# Fitting a minibinder to the aromatic face of a cupin barrel

A protein surface that mixes aromatic rings with charged and polar groups sets a binder competing tasks. The rings invite a nonpolar cover, while any polar group buried beside them needs a partner to replace the water it loses. The site considered here, on a Cupin 2 conserved barrel domain-containing protein from leotiomyceta, presents just such a mixture.

The target sequence is: MKSSKAAEAEVRSWGYRHVFTWTDSANGNNEKPKRSTHTPPPRPFTNIHVKAHYAPHTHSGKTTHLILRGGLTMAYPDDATPRKETLGVGARWDVEANRKHEVWVGEEGCTYVIGE

The starting minibinder, 94 residues long, is: MIERLLEKVKGNFTKEQLDILREILKDVQEKIENGTFDAKKTFEALYKYREKYGVEIDVNAEYSVGRVRFEDNTAVFIRVEEEGNGKLGIKLIQ

Predicted structure:
């Protein structure tokens, strides 16, 4: 697993200016340590997967995602035959400007570098 | 200023969601304009919007970024960065 600083440098070397690392938790048990975790306390089972989804959206510039831990599943809902594709550690996923896409965070969560 | 940011993302959000984002962005922009921006204090103060509007707010002060996510799973990252002229500015990232 590559460190976030090394991965961020790699993404910057691809030409992206706005680069940071983000973790989406679907592991509900986002251990303690970060008492001030980025997720609210877990609720009775019904909400855990709601936080694991990004609704279909676009953005005006090209973006990239480099997976550092866990994984995500993506789809292009406007394709003639949309397919979900699951991406794991080390995968790079680029999205063209204005191409609508949808994302589901994997069951173990996902840490990734995002660049725009 | 804020309206230019919202224009770039308006296709992803409802009118009500844009109004909520406008209020949140005003809080951040005010700290920048007053010269009192501090990533931890400014972004953590946004947690009040969890209660006010029922939105999810998650923050990483190290990157000067916060994420707002609505109940329909639409989301945006609000980041504060230094611009080329040395002034701080807001970037919306999706």
């Amino acid at each position: 697993m590559k460190s976030s600083k090394a991965a961020e440098a790699e993404v910057r070397s691809w030409g992206y200016r706005h680069v940071f690392t983000w973790t989406d938790s679907a592991n509900g048990n986002n251990e303690k340590p970060k008492r001030s975790t980025h997720t609210p306390p877990p609720r009775p089972f019904t909400n855990i997967h709601v936080k694991a989804h990004y609704a279909p959206h676009t953005h005006s510039g090209k973006t990239t995602h480099l997976i550092l831990r866990g994984g995500l599943t993506m789809a292009y809902p406007d394709d003639a035959t949309p397919r979900k594709e699951t991406l794991g550690v080390g995968a790079r996923w680029d999205v063209e400007a204005n191409r609508k896409h949808e994302v589901w965070v994997g069951e173990e969560g996902c840490t990734y570098v995002i660049g725009e | 200023m804020i309206e230019r940011l919202l224009e770039k993302v308006k296709g992803n959000f409802t009118k009500e969601q844009l109004d909520i984002l406008r209020e949140i962005l005003k809080d951040v922009q005010e700290k920048i304009e007053n010269g009192t921006f501090d990533a931890k204090k400014t972004f953590e103060a946004l947690y009040k919007y969890r209660e006010k509007y029922g939105v999810e707010i998650d923050v990483n002060a190290e990157y000067s970024v916060g994420r707002v996510r609505f109940e329909d799973n639409t989301a945006v990252f609000i980041r504060v960065e230094e611009e080329g002229n040395g002034k701080l500015g807001i970037k919306l990232i999706q």

All structures, and all judgments of whether binding rises, falls or holds, are computed rather than measured. Each mutant is made from the incumbent, the best design so far, and compared with it. Substitutions are always in the binder, and target residues are identified as such.

## The binder's loops and first strand

If the Y63W mutant were built, would it bind better than the starting design? Probably not; it is predicted to fall far short. From its loop, Y63 lies against target F20 and T21 and hydrogen-bonds to target E8. With tryptophan there, the binder cannot be placed reliably. The larger ring may not fit, and it lacks the hydroxyl that suits a neighboring carboxylate.

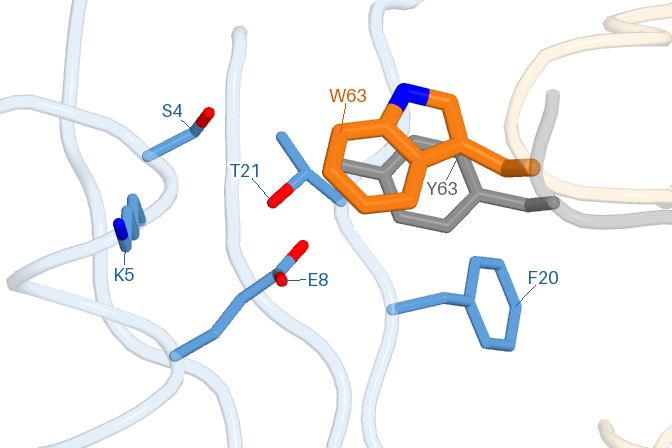
Y63W near target E8, F20 and T21, with the old side chain in gray, the new one in orange and target residues in blue. Throughout, dashed lines are the polar contacts of just the one model drawn; some don't hold up in repeat predictions, and the text doesn't count them.

How does Q94H compare with the incumbent? It is expected to underperform badly. Q94, the binder's last residue, rests against target H59 while its backbone hydrogen-bonds to target E116. Histidine could in principle keep a backbone bond, yet no dependable complex emerges, which suggests that a rigid ring fits this spot less well than a flexible amide.

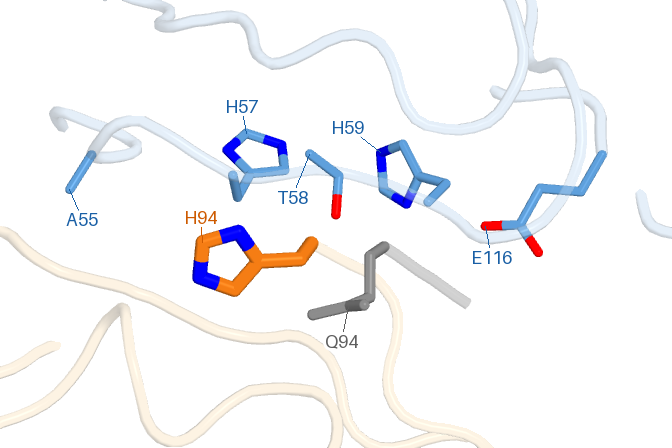
Q94H near target H57, T58, H59 and E116.

Is I57R likely to make the binder stickier? No, it is predicted to be far less sticky. I57, in the first strand, has no lasting contact with the target, and the mutant has no well-defined binding position, so contacts do not explain the loss. One possibility is that a charge in place of isoleucine disturbs the binder's own fold.

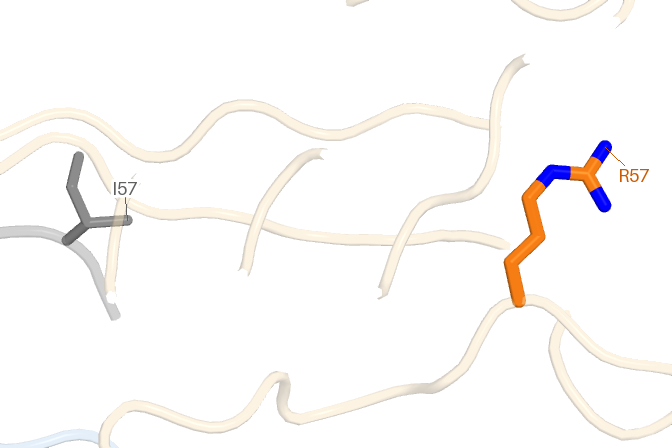
I57R laid onto the earlier design's pose, with no target residue close enough to be drawn.

What is D58S likely to do to the interaction? The prediction is that it does severe harm. D58, also in the first strand, sits against target W22, whereas the serine mutant finds no convincing placement. Serine may be too short to maintain that contact, or the missing negative charge may matter.

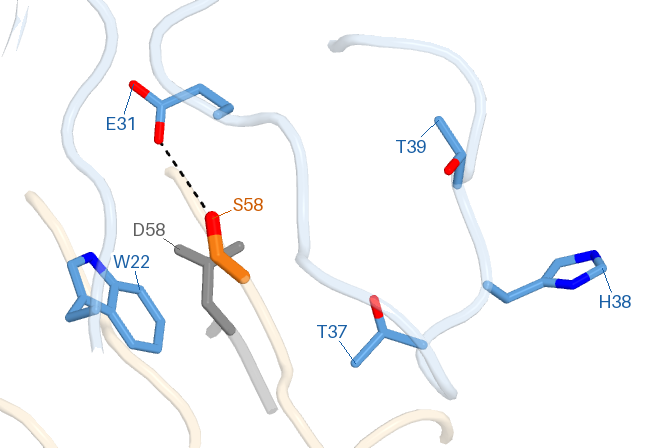
D58S near target W22, E31, T37 and H38.

With D58E, is binding tightened or loosened? Greatly loosened, by the look of the prediction. Glutamate keeps the charge and adds a methylene group, but again the binding arrangement is uncertain. Together with the serine result, this suggests that charge alone is insufficient and that aspartate's particular reach suits the space beside target W22.

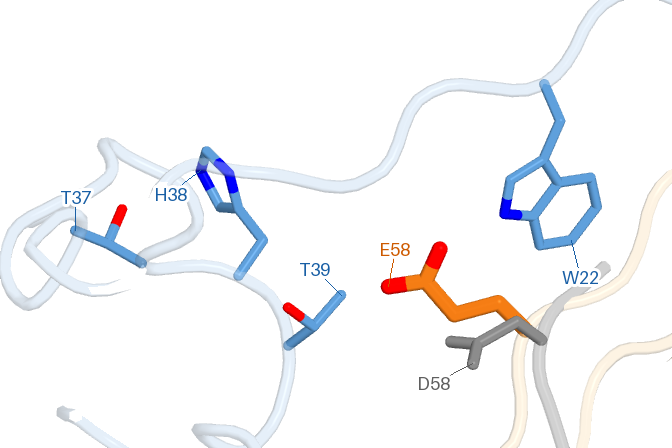
D58E near target W22, T37, H38 and T39.

## The binder's central strands

Does R67K hurt or help? It hurts predicted binding badly. R67, in the second strand, lies against target W22, forms a salt bridge with target D24 and hydrogen-bonds to target Y54. The lysine mutant yields no trustworthy complex despite having the same charge. Arginine's flat guanidinium group is probably better at serving several partners at once.

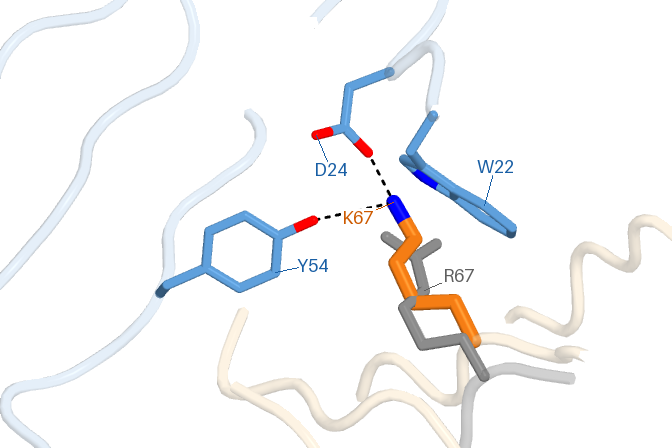
R67K near target W22, D24 and Y54.

Would an E81M mutant beat the incumbent? Probably not; it is expected to fall short. E81, in the third strand, both touches and hydrogen-bonds to target H18, which methionine only grazes. The binder shifts, and its F77 gains contact with target I114, but that apparently does not repay the loss of a polar partner for the histidine.

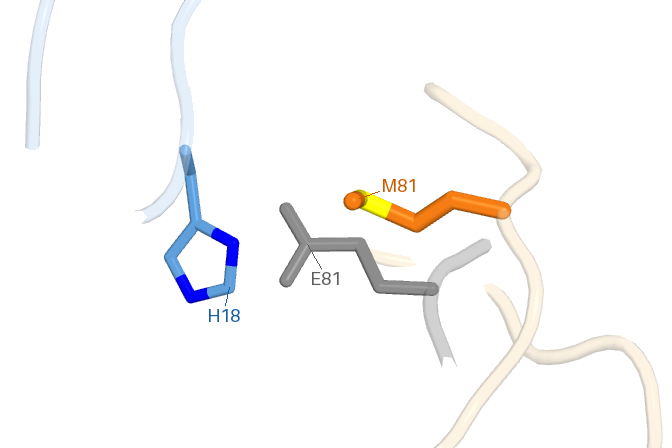
E81M beside target H18.

How does R79K measure up against the incumbent? It is predicted to outperform it, and becomes the new incumbent. In the third strand, R79 leans on target F20 and hydrogen-bonds to the backbone of target V19. Lysine keeps the ring contact and gives up the bond. Elsewhere, binder I93 gains contact with target I114, and the backbone of binder Q94 bonds to target H57. The slimmer side chain may let the binder's tail settle more closely.

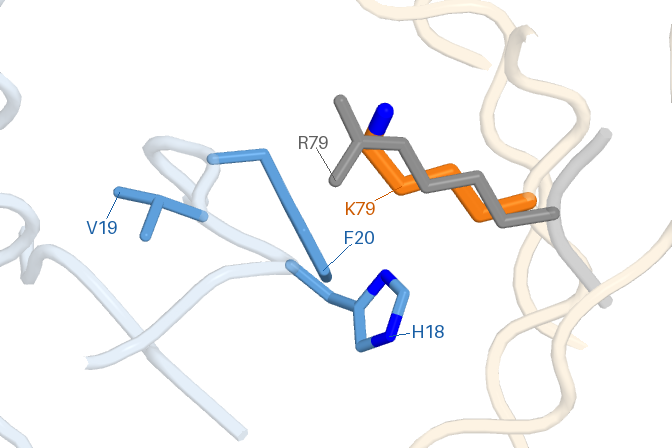
R79K near target H18, V19 and F20.

## The rim and the fourth strand

Should R50E make the binder any stickier? No, predicted binding is about unchanged, and the substitution is not kept. In the incumbent, R50 of the third helix makes no persistent contact with the target. Glutamate forms a salt bridge with target R43, and binder Y47 now touches and hydrogen-bonds to target R35. These polar contacts may gain little more than it costs to displace water from them.

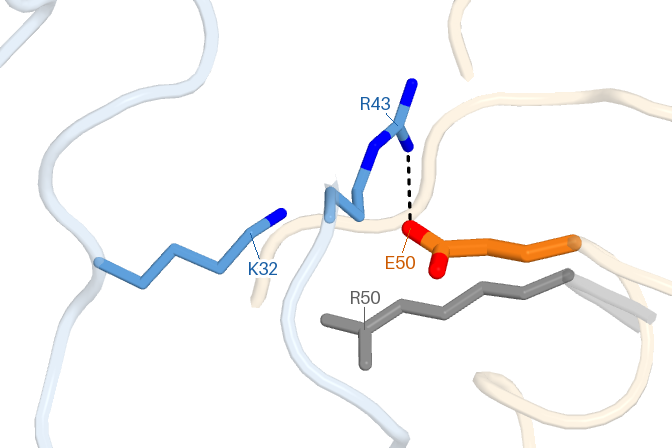
R50E near target K32 and R43.

What effect is L92N likely to have on the interaction? It is expected to hurt it greatly. L92, in the fourth strand, only brushes target E116, and asparagine only brushes target H59. The binder moves, however: its N12 leaves target H57 and T58 for target A55 and P56, and its Y63 loses target T21, although its R50 gains a salt bridge with target E31. Leucine may support the binder's structure in a way that keeps distant contacts aligned.

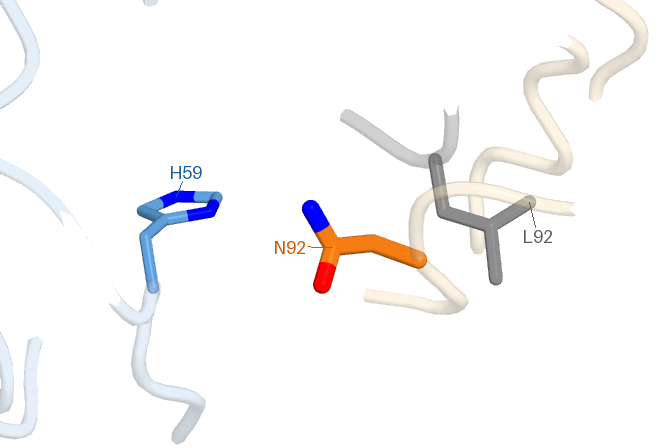
L92N beside target H59.

Does G84D tighten or loosen binding? Seemingly neither, according to the prediction, so the incumbent stays. G84 is a loop residue with no regular partner on the target. Aspartate makes a salt bridge with target R17, but the backbone bond from binder Q94 to target E116 disappears. The gain and the loss may cancel, or both may be minor.

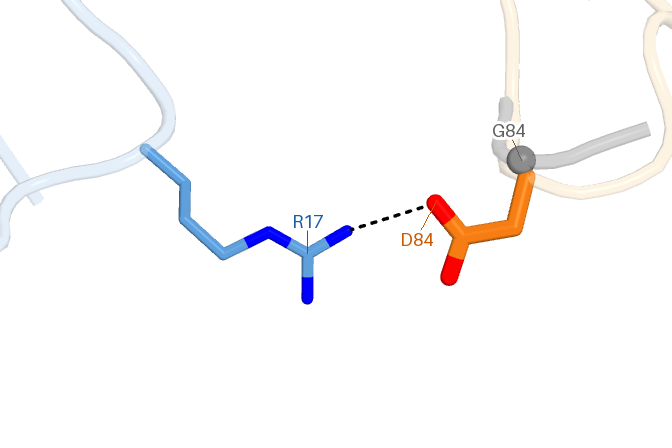
G84D beside target R17.

## Around the target's aromatic rings and histidine loop

Does R69M help or hurt? It helps predicted binding, and joins R79K in the incumbent. Before the substitution, R69 in the second strand hydrogen-bonds to the backbone of target H53. Methionine instead lies against target Y54, and the binder shifts its position. A flexible, sulfur-containing side chain suits an aromatic ring and is cheaper to bury than a charge, which plausibly outweighs the lost bond.

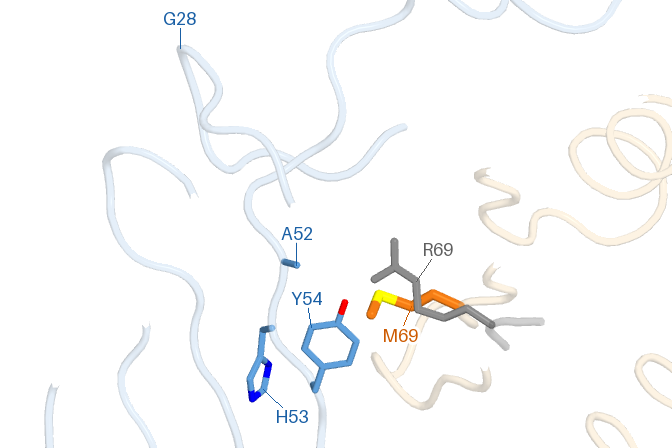
R69M near target A52, H53 and Y54.

Would V65L, if built, outdo the incumbent? Probably not; its predicted binding is far weaker. V65, in the second strand, nestles against target F20 and W22, and with leucine no reliable docking is found. Leucine is bulkier and lacks the branching near the backbone that makes valine favor strands, so shape seems to matter more here than added hydrophobic surface.

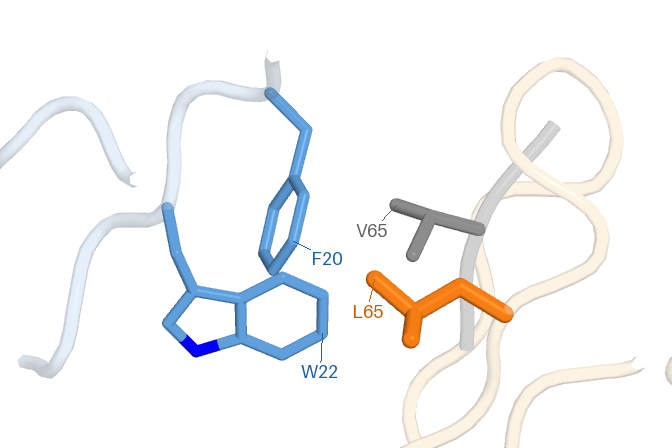
V65L near target F20 and W22.

How does T74I fare against the incumbent? It is expected to match it, and is not carried forward. T74, in the third strand, makes only glancing contact with target A55. Isoleucine reaches target H57 as the binder shifts. The new contact brings no evident advantage, perhaps because the accompanying movement offsets it.

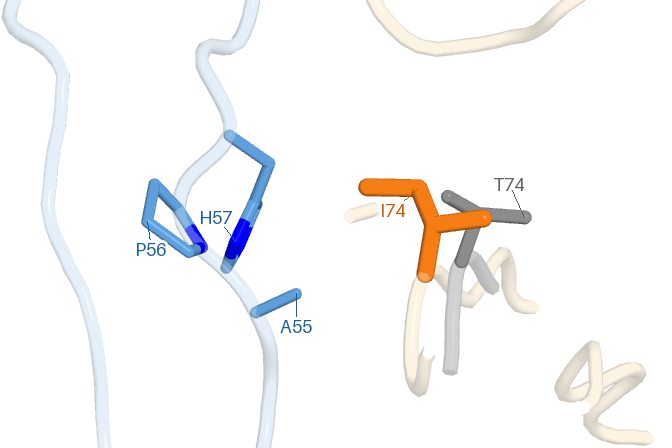
T74I near target A55, P56 and H57.

Is the binder likely to be stickier with N12D? No, it is predicted to be much less so. N12, in the first helix, touches target H57 and hydrogen-bonds to the backbone of target T58. Aspartate keeps both interactions, though the binder shifts, so the contacts do not account for the drop. A charged carboxylate may be costlier than a neutral amide to tuck against this loop.

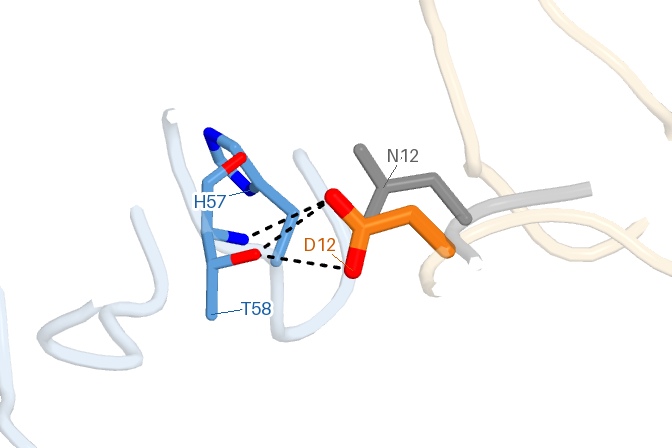
N12D near target H57 and T58.

With R79K/R69M in place, what is R67K likely to do to the interaction? It is again predicted to hurt, though less severely than before. This time lysine reproduces arginine's contacts, touching target W22 and Y54, bridging to target D24 and hydrogen-bonding to the tyrosine. The contacts alone therefore give no explanation, but arginine may make them with better geometry and broader cover of the rings.

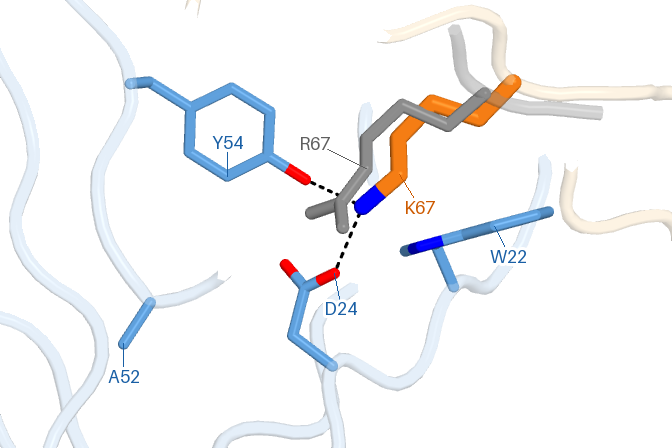
R67K near target W22, D24, A52 and Y54.

## The flanks of the site

With K91V, does binding tighten or loosen? It tightens in the prediction, and this mutant becomes the incumbent. At this fourth-strand position both lysine and valine touch target H18, but with valine, binder I93 meets that histidine too. Valine may steady the strand and form a compact nonpolar patch with the isoleucine.

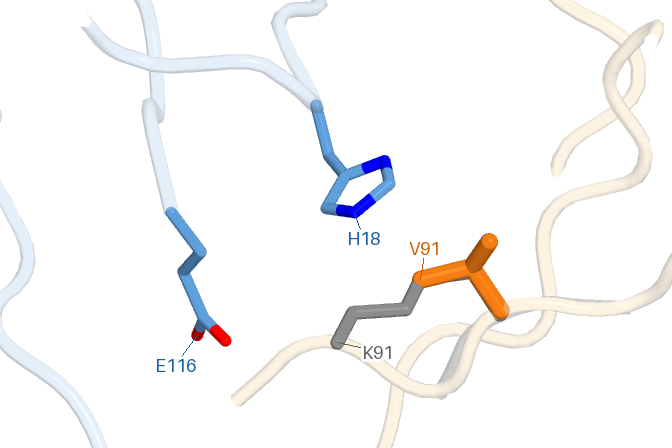
K91V near target H18 and E116.

Does E71K hurt or help? Neither, as far as predicted binding goes, and the incumbent stands. E71 lies in a loop and just skims target R43, while lysine holds no consistent contact. That the charge can be reversed so cheaply suggests that the brush with arginine contributes little.

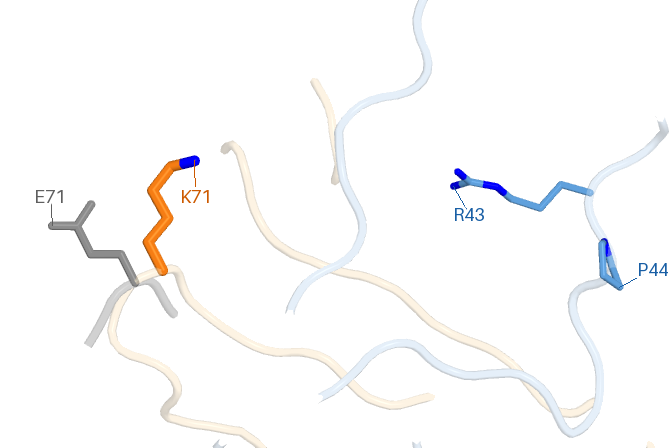
E71K near target R43 and P44.

Would an E71D mutant bind better than the incumbent? Probably not; they are predicted to be about even, so glutamate stays. The shorter acid trades a faint contact with target R43 for a faint one with target K32, and binder N73 gains contact with target A55. As with lysine, the position seems too peripheral to matter much.

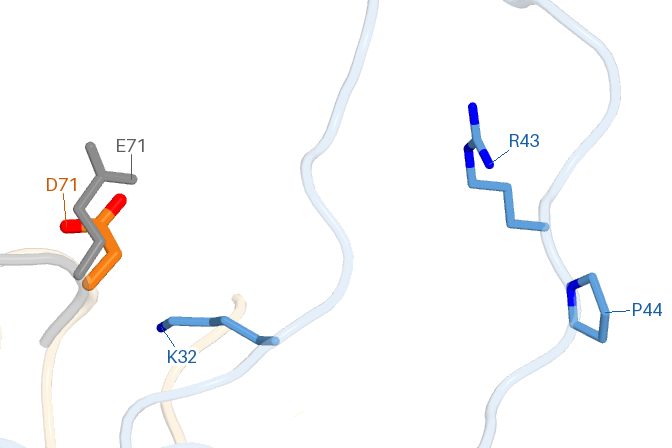
E71D near target K32, R43 and P44.

## The interface as a whole

The best design overall carries R69M/R79K/K91V. It is predicted to bind far better than the starting design, and its interface is modelled with confidence.

Its sequence is: MIERLLEKVKGNFTKEQLDILREILKDVQEKIENGTFDAKKTFEALYKYREKYGVEIDVNAEYSVGRVMFEDNTAVFIKVEEEGNGKLGIVLIQ

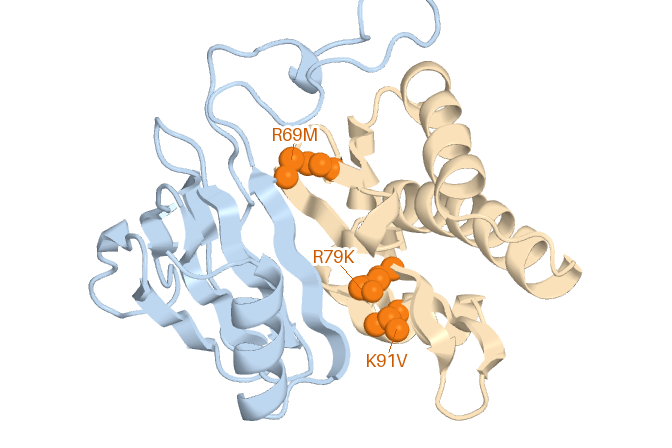
The whole final complex, with the target in pale blue, the binder in pale orange and the side chains that differ from the start as orange spheres.

The predictions favor a binder whose strands cover target F20, W22 and Y54 with closely fitting side chains. Binder V65 and F77 meet the phenylalanine and tryptophan, while M69 and A75 meet the tyrosine, although F77 and A75 are untested by substitution. Valine is preferred to leucine at binder position 65, methionine to arginine at 69, and lysine to arginine at 79. Beside target H18, the favored arrangement is nonpolar V91 and I93 together with the hydrogen-bonding acid E81.

Around this patch, the predictions favor particular polar side chains on the binder: tyrosine at 63 for target E8, arginine at 67 for target D24 and Y54, aspartate at 58 beside target W22, and the neutral amides N12 and Q94 along the target's H57 to H59 loop. They argue against even conservative-looking swaps at these positions, and against polar replacements for binder I57 and L92, which seem to matter despite having little or no contact with the target. New salt bridges at the rim bring no predicted gain, so the better prospect is a close fit over the rings with these polar partners left in place.